User: The target is a tetratricopeptide repeat protein from Victivallis vadensis: MKKLWMILGIACLCTGLFAETQEEKLARLEKKIDQLEKAVQPLLAQQKKQEITQEQQKEARKRMGKDSGNYSREQLREIEQMYQAWRKVPETERIASLKALAAKYPKSNRAGCAWLYAARWEKPGKTQIEDLKRAIDEFGDCRYGDGVQVGAYARFALGKLLEKDGKKEEAQKYFNELKTSFPNAIDHSGNLLIERL

The starting nanobody, numbered sequentially along its chain, is: QVQLQESGGGLVQAGGSLRLSCAVSGITVSSAVSYWYRQAPGKQRELVAIILISGKTFYADSAKGRFTISRDNTKNTVYLQMDNLKPEDTAVYYCNARRESESYWGQGTQVTVSS

Co-folded model of the target and the binder:
Amino acid sequence: MKKLWMILGIACLCTGLFAETQEEKLARLEKKIDQLEKAVQPLLAQQKKQEITQEQQKEARKRMGKDSGNYSREQLREIEQMYQAWRKVPETERIASLKALAAKYPKSNRAGCAWLYAARWEKPGKTQIEDLKRAIDEFGDCRYGDGVQVGAYARFALGKLLEKDGKKEEAQKYFNELKTSFPNAIDHSGNLLIERL
Amino acid sequence: QVQLQESGGGLVQAGGSLRLSCAVSGITVSSAVSYWYRQAPGKQRELVAIILISGKTFYADSAKGRFTISRDNTKNTVYLQMDNLKPEDTAVYYCNARRESESYWGQGTQVTVSS
Repeated sequence: MKKLWMILGIACLCTGLFAETQEEKLARLEKKIDQLEKAVQPLLAQQKKQEITQEQQKEARKRMGKDSGNYSREQLREIEQMYQAWRKVPETERIASLKALAAKYPKSNRAGCAWLYAARWEKPGKTQIEDLKRAIDEFGDCRYGDGVQVGAYARFALGKLLEKDGKKEEAQKYFNELKTSFPNAIDHSGNLLIERL
Repeated sequence: QVQLQESGGGLVQAGGSLRLSCAVSGITVSSAVSYWYRQAPGKQRELVAIILISGKTFYADSAKGRFTISRDNTKNTVYLQMDNLKPEDTAVYYCNARRESESYWGQGTQVTVSS
């Protein structure tokens, strides 16, 4: 009677139908932990993305606030009106409208934002490259309200253009500047620029 | 083929005036947005003035009140009238015309303003 029950207990452990060993329980728990970690990973990545975006948006509000040191309240109103109006201008005049803002109010935060929009709307070529370089050199501290920094995004865009042109060394210069000086810079979707290189 | 050719540059004393011309062929200036840019030695090229297809004009802060962009559709030419010139206006001046996604540049004309 007792020996038969011990033999059946051992047989059940071998078949896995009647009892589970501590090693089998540990393996099942490890698999469950792995499954939970894989399920949580997208949520943690989304939370980190939101935190970086919020930090970049805080920096954007700080940069926008500096415009009151250079421009009157009436000028700030006109800057915003010109910036918002580009969507209402005929498509053939949008680049000119954006550049007009930067020409009239060159120290404004919106000037750099407008200049980078104009540069990105341009056909690939010499003009686009020069306009992206100006975005870097003269408007680099300007920031969009969504947290995108003009100088960082212009480096990303220019590096990608140079890479397509086969100028890999020159492109790598801008990518290295992104990695060392702009590790938290984002695109308009909130993704890190350095992760898109 | 589209060509832009600037003329009217030269040496002028401070306080003087010059009129730059940009003769355009291959496209109609009335169907394009036209720009004047300038580039001083050691500096990046900067936008000076814009004239839209509609004829509406815009000016850089540095040029406001002193420079006037205009065009003559019958001569297919864009102008930059520059008054009360300063040594800081010394640069190569470029005209640029944009139709849709295509951008066309002239070779530039030197303007030198002596003090």

Advisor: Every structure and binding outcome here comes from computation rather than experiment.

User: In the binder's CDR3, Arg98 rests against target Ile95, and Ser103 grazes target Thr127. Judge the variant combining p.Arg98Tyr and p.Ser103Tyr: does binding drop?

Advisor: Yes, predicted binding drops sharply, so the starting design remains the current lead. No reliable pose emerges. Two bulky rings may crowd the loop, but neither replacement can be blamed individually.

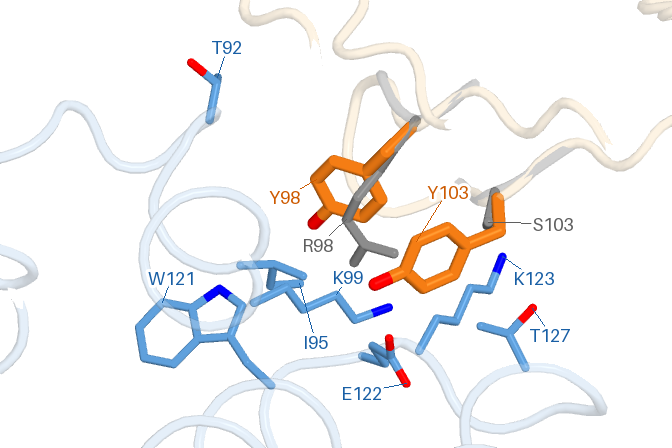
Replacements p.Arg98Tyr and p.Ser103Tyr are overlaid on the earlier pose near target Ile95 and Thr127, with old side chains gray, new ones orange and target residues blue. Throughout, dashed lines are the polar contacts of just the one model drawn; the description keeps to bonds found in a majority of the models.

User: CDR2's Ile53 lies against target Glu93 and makes a backbone hydrogen bond to it. Would p.Ile53Lys disrupt binding?

Advisor: No, it is predicted to enhance binding and becomes the current lead. Lysine keeps the backbone bond and adds a hydrogen bond to target Thr92, so a long polar side chain probably suits this spot.

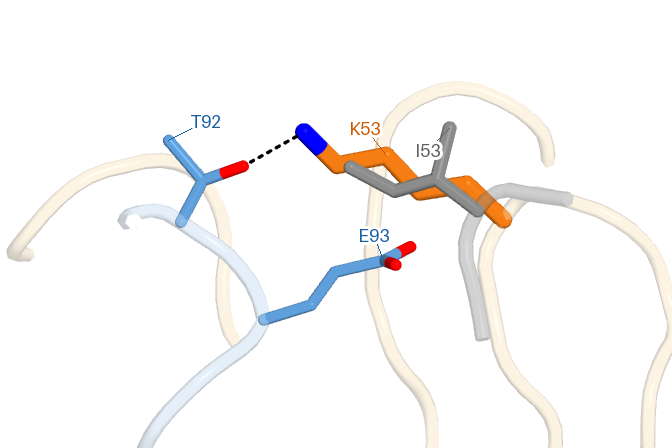
Replacement p.Ile53Lys appears beside target Thr92 and Glu93.

User: Neighboring binder Leu52 also contacts target Glu93. Should p.Leu52His bind worse than the current lead?

Advisor: Yes, far worse in the prediction, and it is discarded. Its placement is uncertain, though a rigid, polar ring may fit poorly where leucine sat.

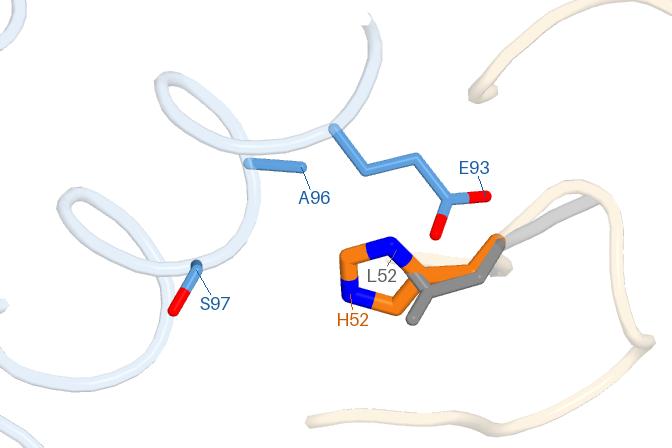
Replacement p.Leu52His is overlaid on the earlier pose near target Glu93, Ala96 and Ser97.

User: CDR2's Tyr59 skims target Ala103 and Lys104, while CDR3's Ser101 touches and hydrogen-bonds to target Lys123. Is p.Tyr59Asp with p.Ser101Asp worth pursuing?

Advisor: Yes, it is expected to bind better, and both replacements carry forward. Asp59 only brushes target Lys104, and Asp101 target Lys123, so direct contacts do not explain the gain. Attraction between the acidic side chains and these lysines might contribute.

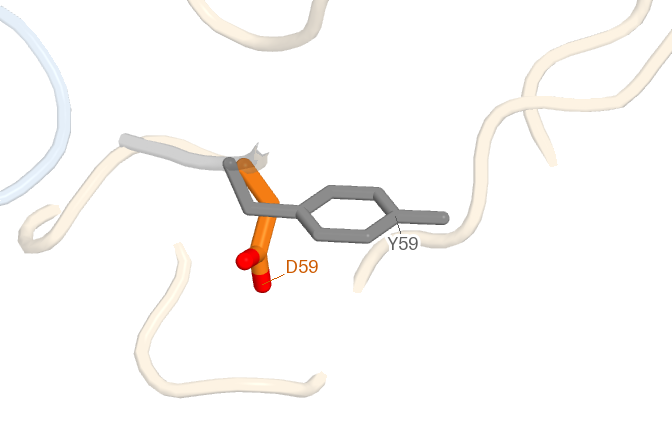
Replacement p.Tyr59Asp is shown, with no target residue close enough to draw.

User: CDR1's Tyr35 sits against target Ala96. How does p.Tyr35Met compare with the current lead in affinity?

Advisor: Its computed affinity falls far short, so tyrosine stays. Methionine finds no stable contact, although binder Val33 and Lys53 now touch target Glu93, and binder Phe58 reaches target Met82. The broad ring probably covers the small alanine in a way a flexible chain cannot.

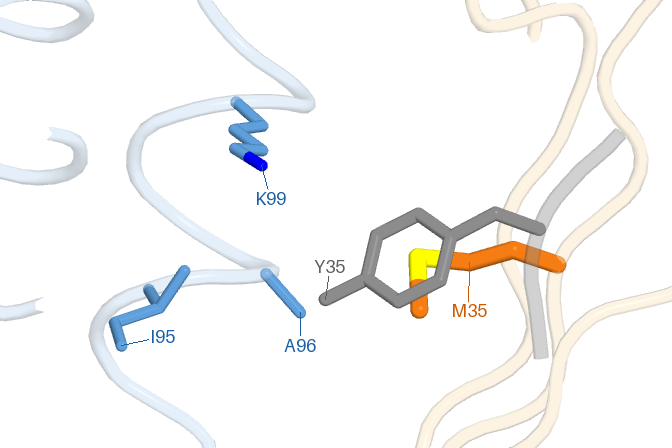
Replacement p.Tyr35Met appears with target Ile95, Ala96 and Lys99.

User: Binder Leu52 leans on target Glu93, and binder Ser103 hardly reaches target Thr127. Judge p.Leu52Thr with p.Ser103Ile: does binding drop?

Advisor: Yes, modelled binding drops steeply, and neither is kept. Thr52 still meets target Glu93, and Ile103 settles against target Thr127. Binder Asp101 gains contact with target Lys123, but binder Glu102 loses its salt bridge to that lysine. This loss may matter, though either replacement could be responsible.

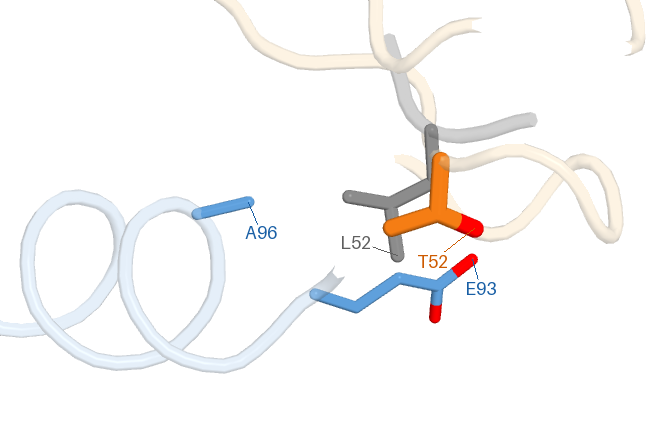
Replacement p.Leu52Thr appears beside target Glu93 and Ala96.

User: Back at binder Tyr35, which covers target Ala96, would p.Tyr35Pro disrupt binding?

Advisor: Yes, severe disruption is predicted, and the current lead stands. There is no dependable pose to inspect. Proline removes both the aromatic ring and a backbone hydrogen-bond donor, so it may distort the strand as well as lose the contact.

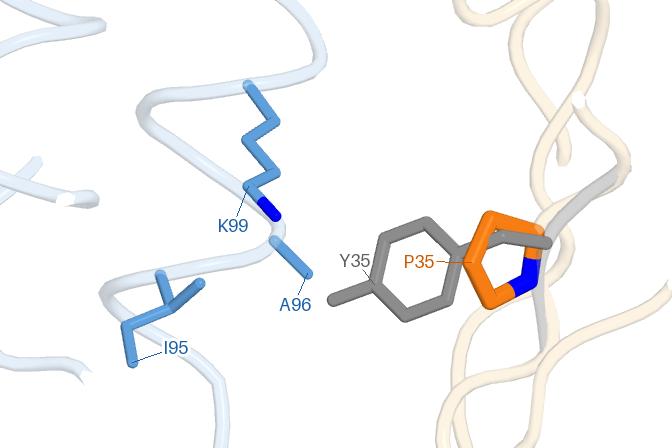
Replacement p.Tyr35Pro is overlaid on the earlier pose near target Ile95, Ala96 and Lys99.

User: Binder Lys53 hydrogen-bonds to target Thr92 and has a backbone bond with target Glu93. Should the reversal p.Lys53Ile bind worse than the current lead?

Advisor: Yes, it is predicted to bind worse, so lysine remains. The backbone bond survives and binder Phe58 gains contact with target Met82, but the bond to target Thr92 disappears. That supports this hydrogen bond as the source of lysine's advantage.

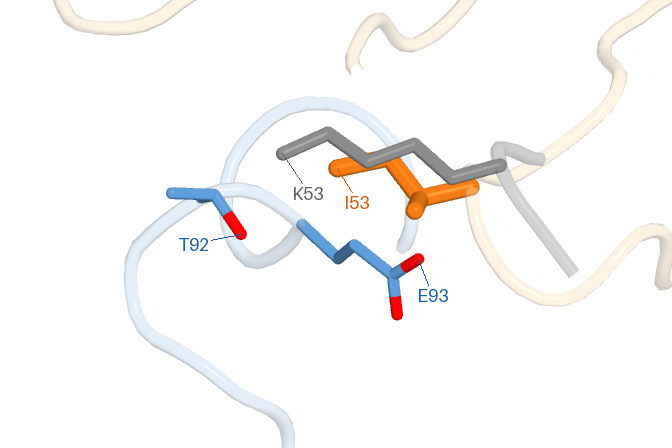
Replacement p.Lys53Ile appears with target Thr92 and Glu93.

User: Given binder Leu52's contact with target Glu93, is p.Leu52Met worth pursuing?

Advisor: Yes, computed binding improves, making this the current lead. Met52 spans target Glu93 and Ala96, while binder Lys53 settles against target Glu93 and binder Phe58 against target Met82. A longer, flexible hydrophobic chain seems to follow this surface better.

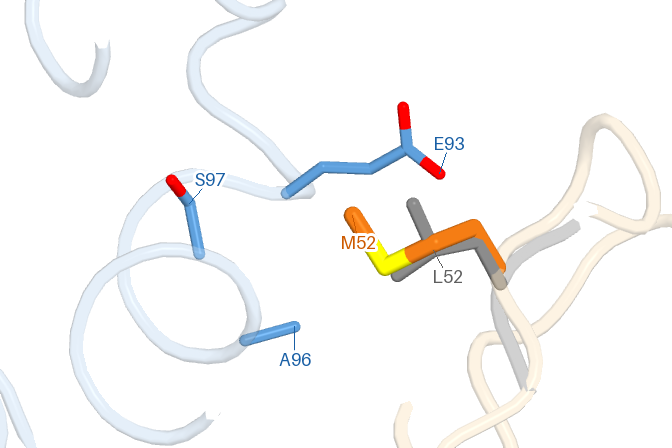
Replacement p.Leu52Met appears beside target Glu93, Ala96 and Ser97.

User: CDR2's Ile50 nestles against Ala96, Lys99 and Ala100 on a target helix. How does p.Ile50Met compare with the current lead?

Advisor: It falls far short in predicted affinity and is set aside. No trustworthy pose shows why, but isoleucine's compact, branched shape may fit the helix in a way that hydrophobicity alone cannot supply.

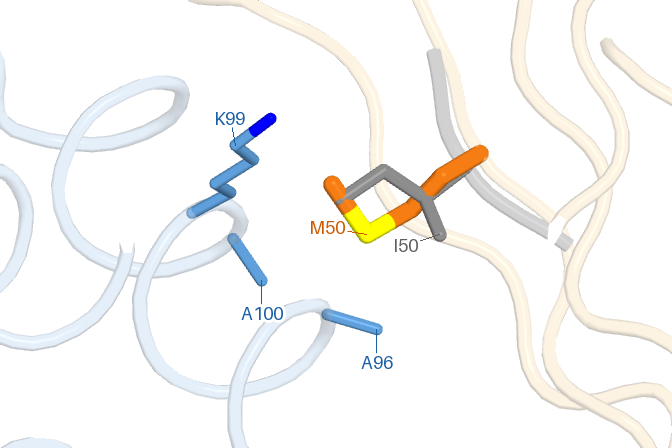
Replacement p.Ile50Met is overlaid on the earlier pose near target Ala96, Lys99 and Ala100.

User: Binder Tyr35 contacts target Ala96, and CDR3's Glu102 forms a salt bridge with target Lys123. Judge p.Tyr35Gln with p.Glu102Trp: does binding drop?

Advisor: Yes, expected binding drops heavily, so neither carries forward. The variant cannot be placed with confidence. Losing the tyrosine ring, the charge pair or both could account for it.

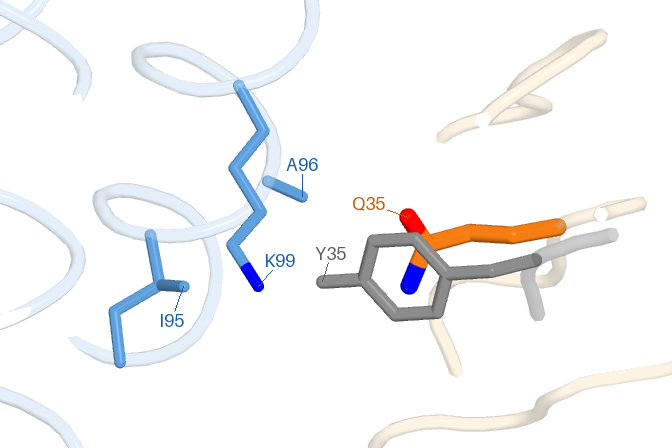
Replacement p.Tyr35Gln is overlaid on the earlier pose near target Ile95, Ala96 and Lys99.

User: Binder Asp101 makes only glancing contact with target Lys123. Would p.Asp101Ser disrupt binding?

Advisor: No, predicted binding looks undisturbed, and the current lead keeps aspartate. Serine rests against that lysine, so the charge here seems dispensable. This hints that p.Tyr59Asp drove the earlier paired gain, although it is never tested alone.

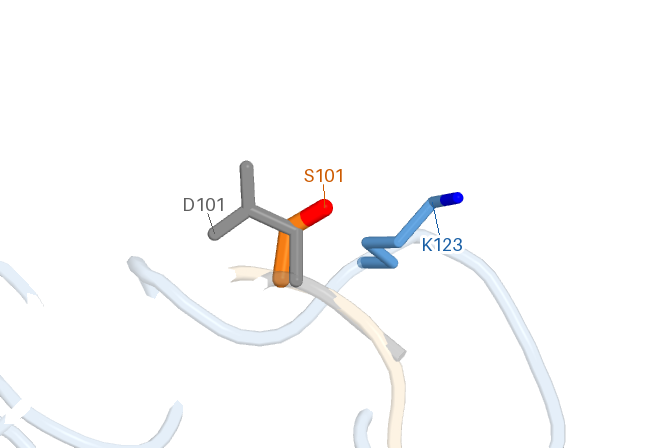
Replacement p.Asp101Ser appears beside target Lys123.

User: Binder Ser103 just brushes target Thr127. Should p.Ser103Asn bind worse than the current lead?

Advisor: No, it is expected to bind better and takes over as the current lead. Asparagine fits against target Thr127 and hydrogen-bonds to target Glu122. Its amide probably reaches a polar partner that serine is too short to meet.

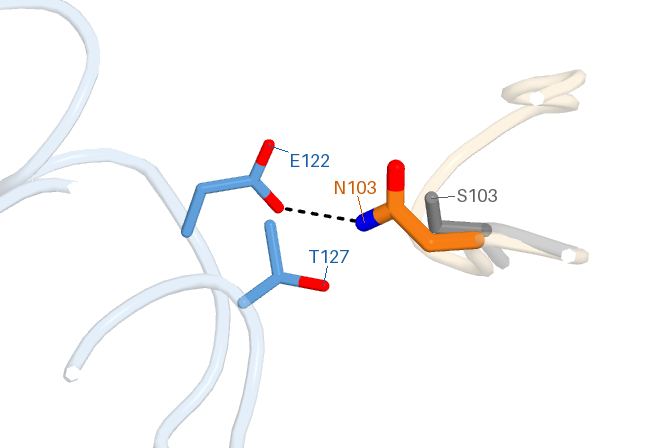
Replacement p.Ser103Asn appears with target Glu122 and Thr127.

User: CDR2's Phe58 presses against target Met82 and Ala100. Is p.Phe58Tyr worth pursuing?

Advisor: Not for binding, which is computed to be about unchanged, so phenylalanine stays. Tyrosine retains target Ala100 but loses target Met82, and binder Asp101 eases away from target Lys123. Keeping an aromatic ring against the alanine may be enough.

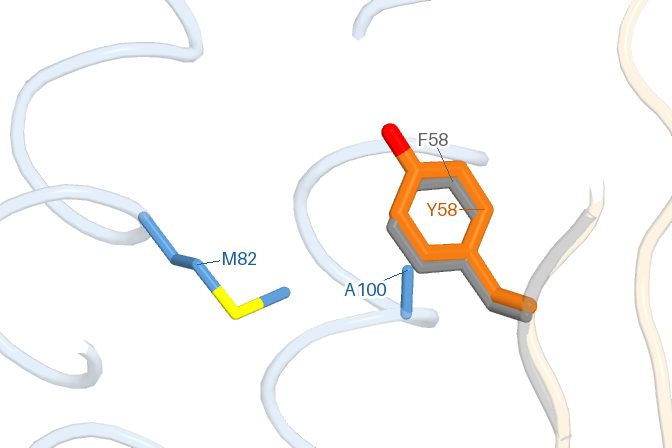
Replacement p.Phe58Tyr appears beside target Met82 and Ala100.

User: Starting again from binder Phe58 against target Met82 and Ala100, how does p.Phe58Leu compare with the current lead?

Advisor: Its modelled affinity falls far short, and it is not kept. Leucine touches target Ala100 and Lys104 but misses Met82. Tyrosine gives up that same contact without penalty, so losing the flat ring is the likelier cause.

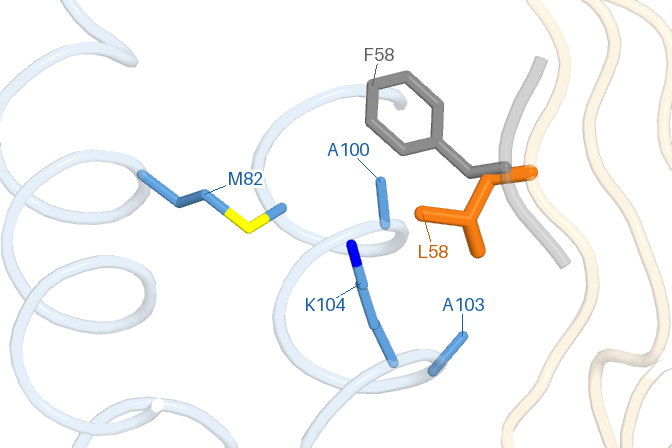
Replacement p.Phe58Leu appears with target Met82, Ala100, Ala103 and Lys104.

User: Which design is best overall?

Advisor: The one carrying p.Leu52Met, p.Ile53Lys, p.Tyr59Asp, p.Ser101Asp and p.Ser103Asn. It has a confidently modelled interface and is predicted to bind far better than the start.

Its sequence is: QVQLQESGGGLVQAGGSLRLSCAVSGITVSSAVSYWYRQAPGKQRELVAIIMKSGKTFDADSAKGRFTISRDNTKNTVYLQMDNLKPEDTAVYYCNARREDENYWGQGTQVTVSS

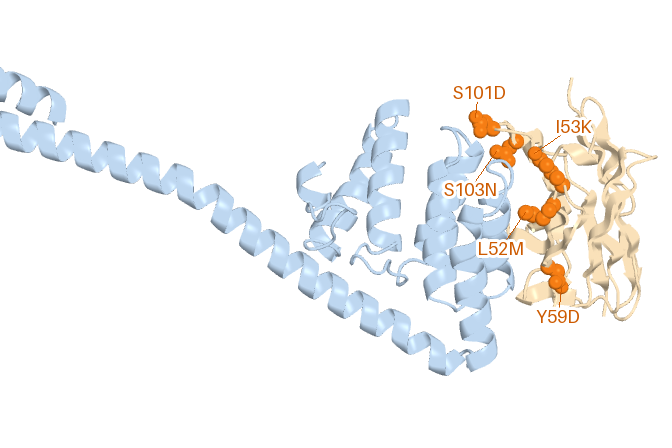
The whole final complex shows the target in pale blue and the binder in pale orange, with side chains that differ from the start as orange spheres.

User: What does this target want from a binder?

Advisor: The predictions favor closely fitting side chains over the target helix bearing Ala96, Lys99 and Ala100. On the binder, that means tyrosine at 35, branched isoleucine at 50, flexible methionine at 52 and an aromatic ring at 58.

Around this patch they favor polar partners for the target's loops: binder Lys53 for target Thr92, binder Asn103 for target Glu122, and probably binder Glu102 for target Lys123. Binder Arg98 ends up touching target Ile95 and forming a salt bridge with target Glu122, though its contribution is not isolated. Aspartate may help at binder position 59, while 101 accepts serine or aspartate. The binder's framework adds untested contacts through Tyr37, Gln44, Arg45, Leu47, Asp61 and Trp105.

The predictions argue against removing the binder's aromatic rings at 35 or 58, or placing methionine at 50, histidine at 52 or isoleucine at 53. Tyrosine at 98, threonine at 52, tryptophan at 102 and bulky hydrophobic residues at 103 also warrant caution, although each fares poorly only as part of a pair, never having been tried alone.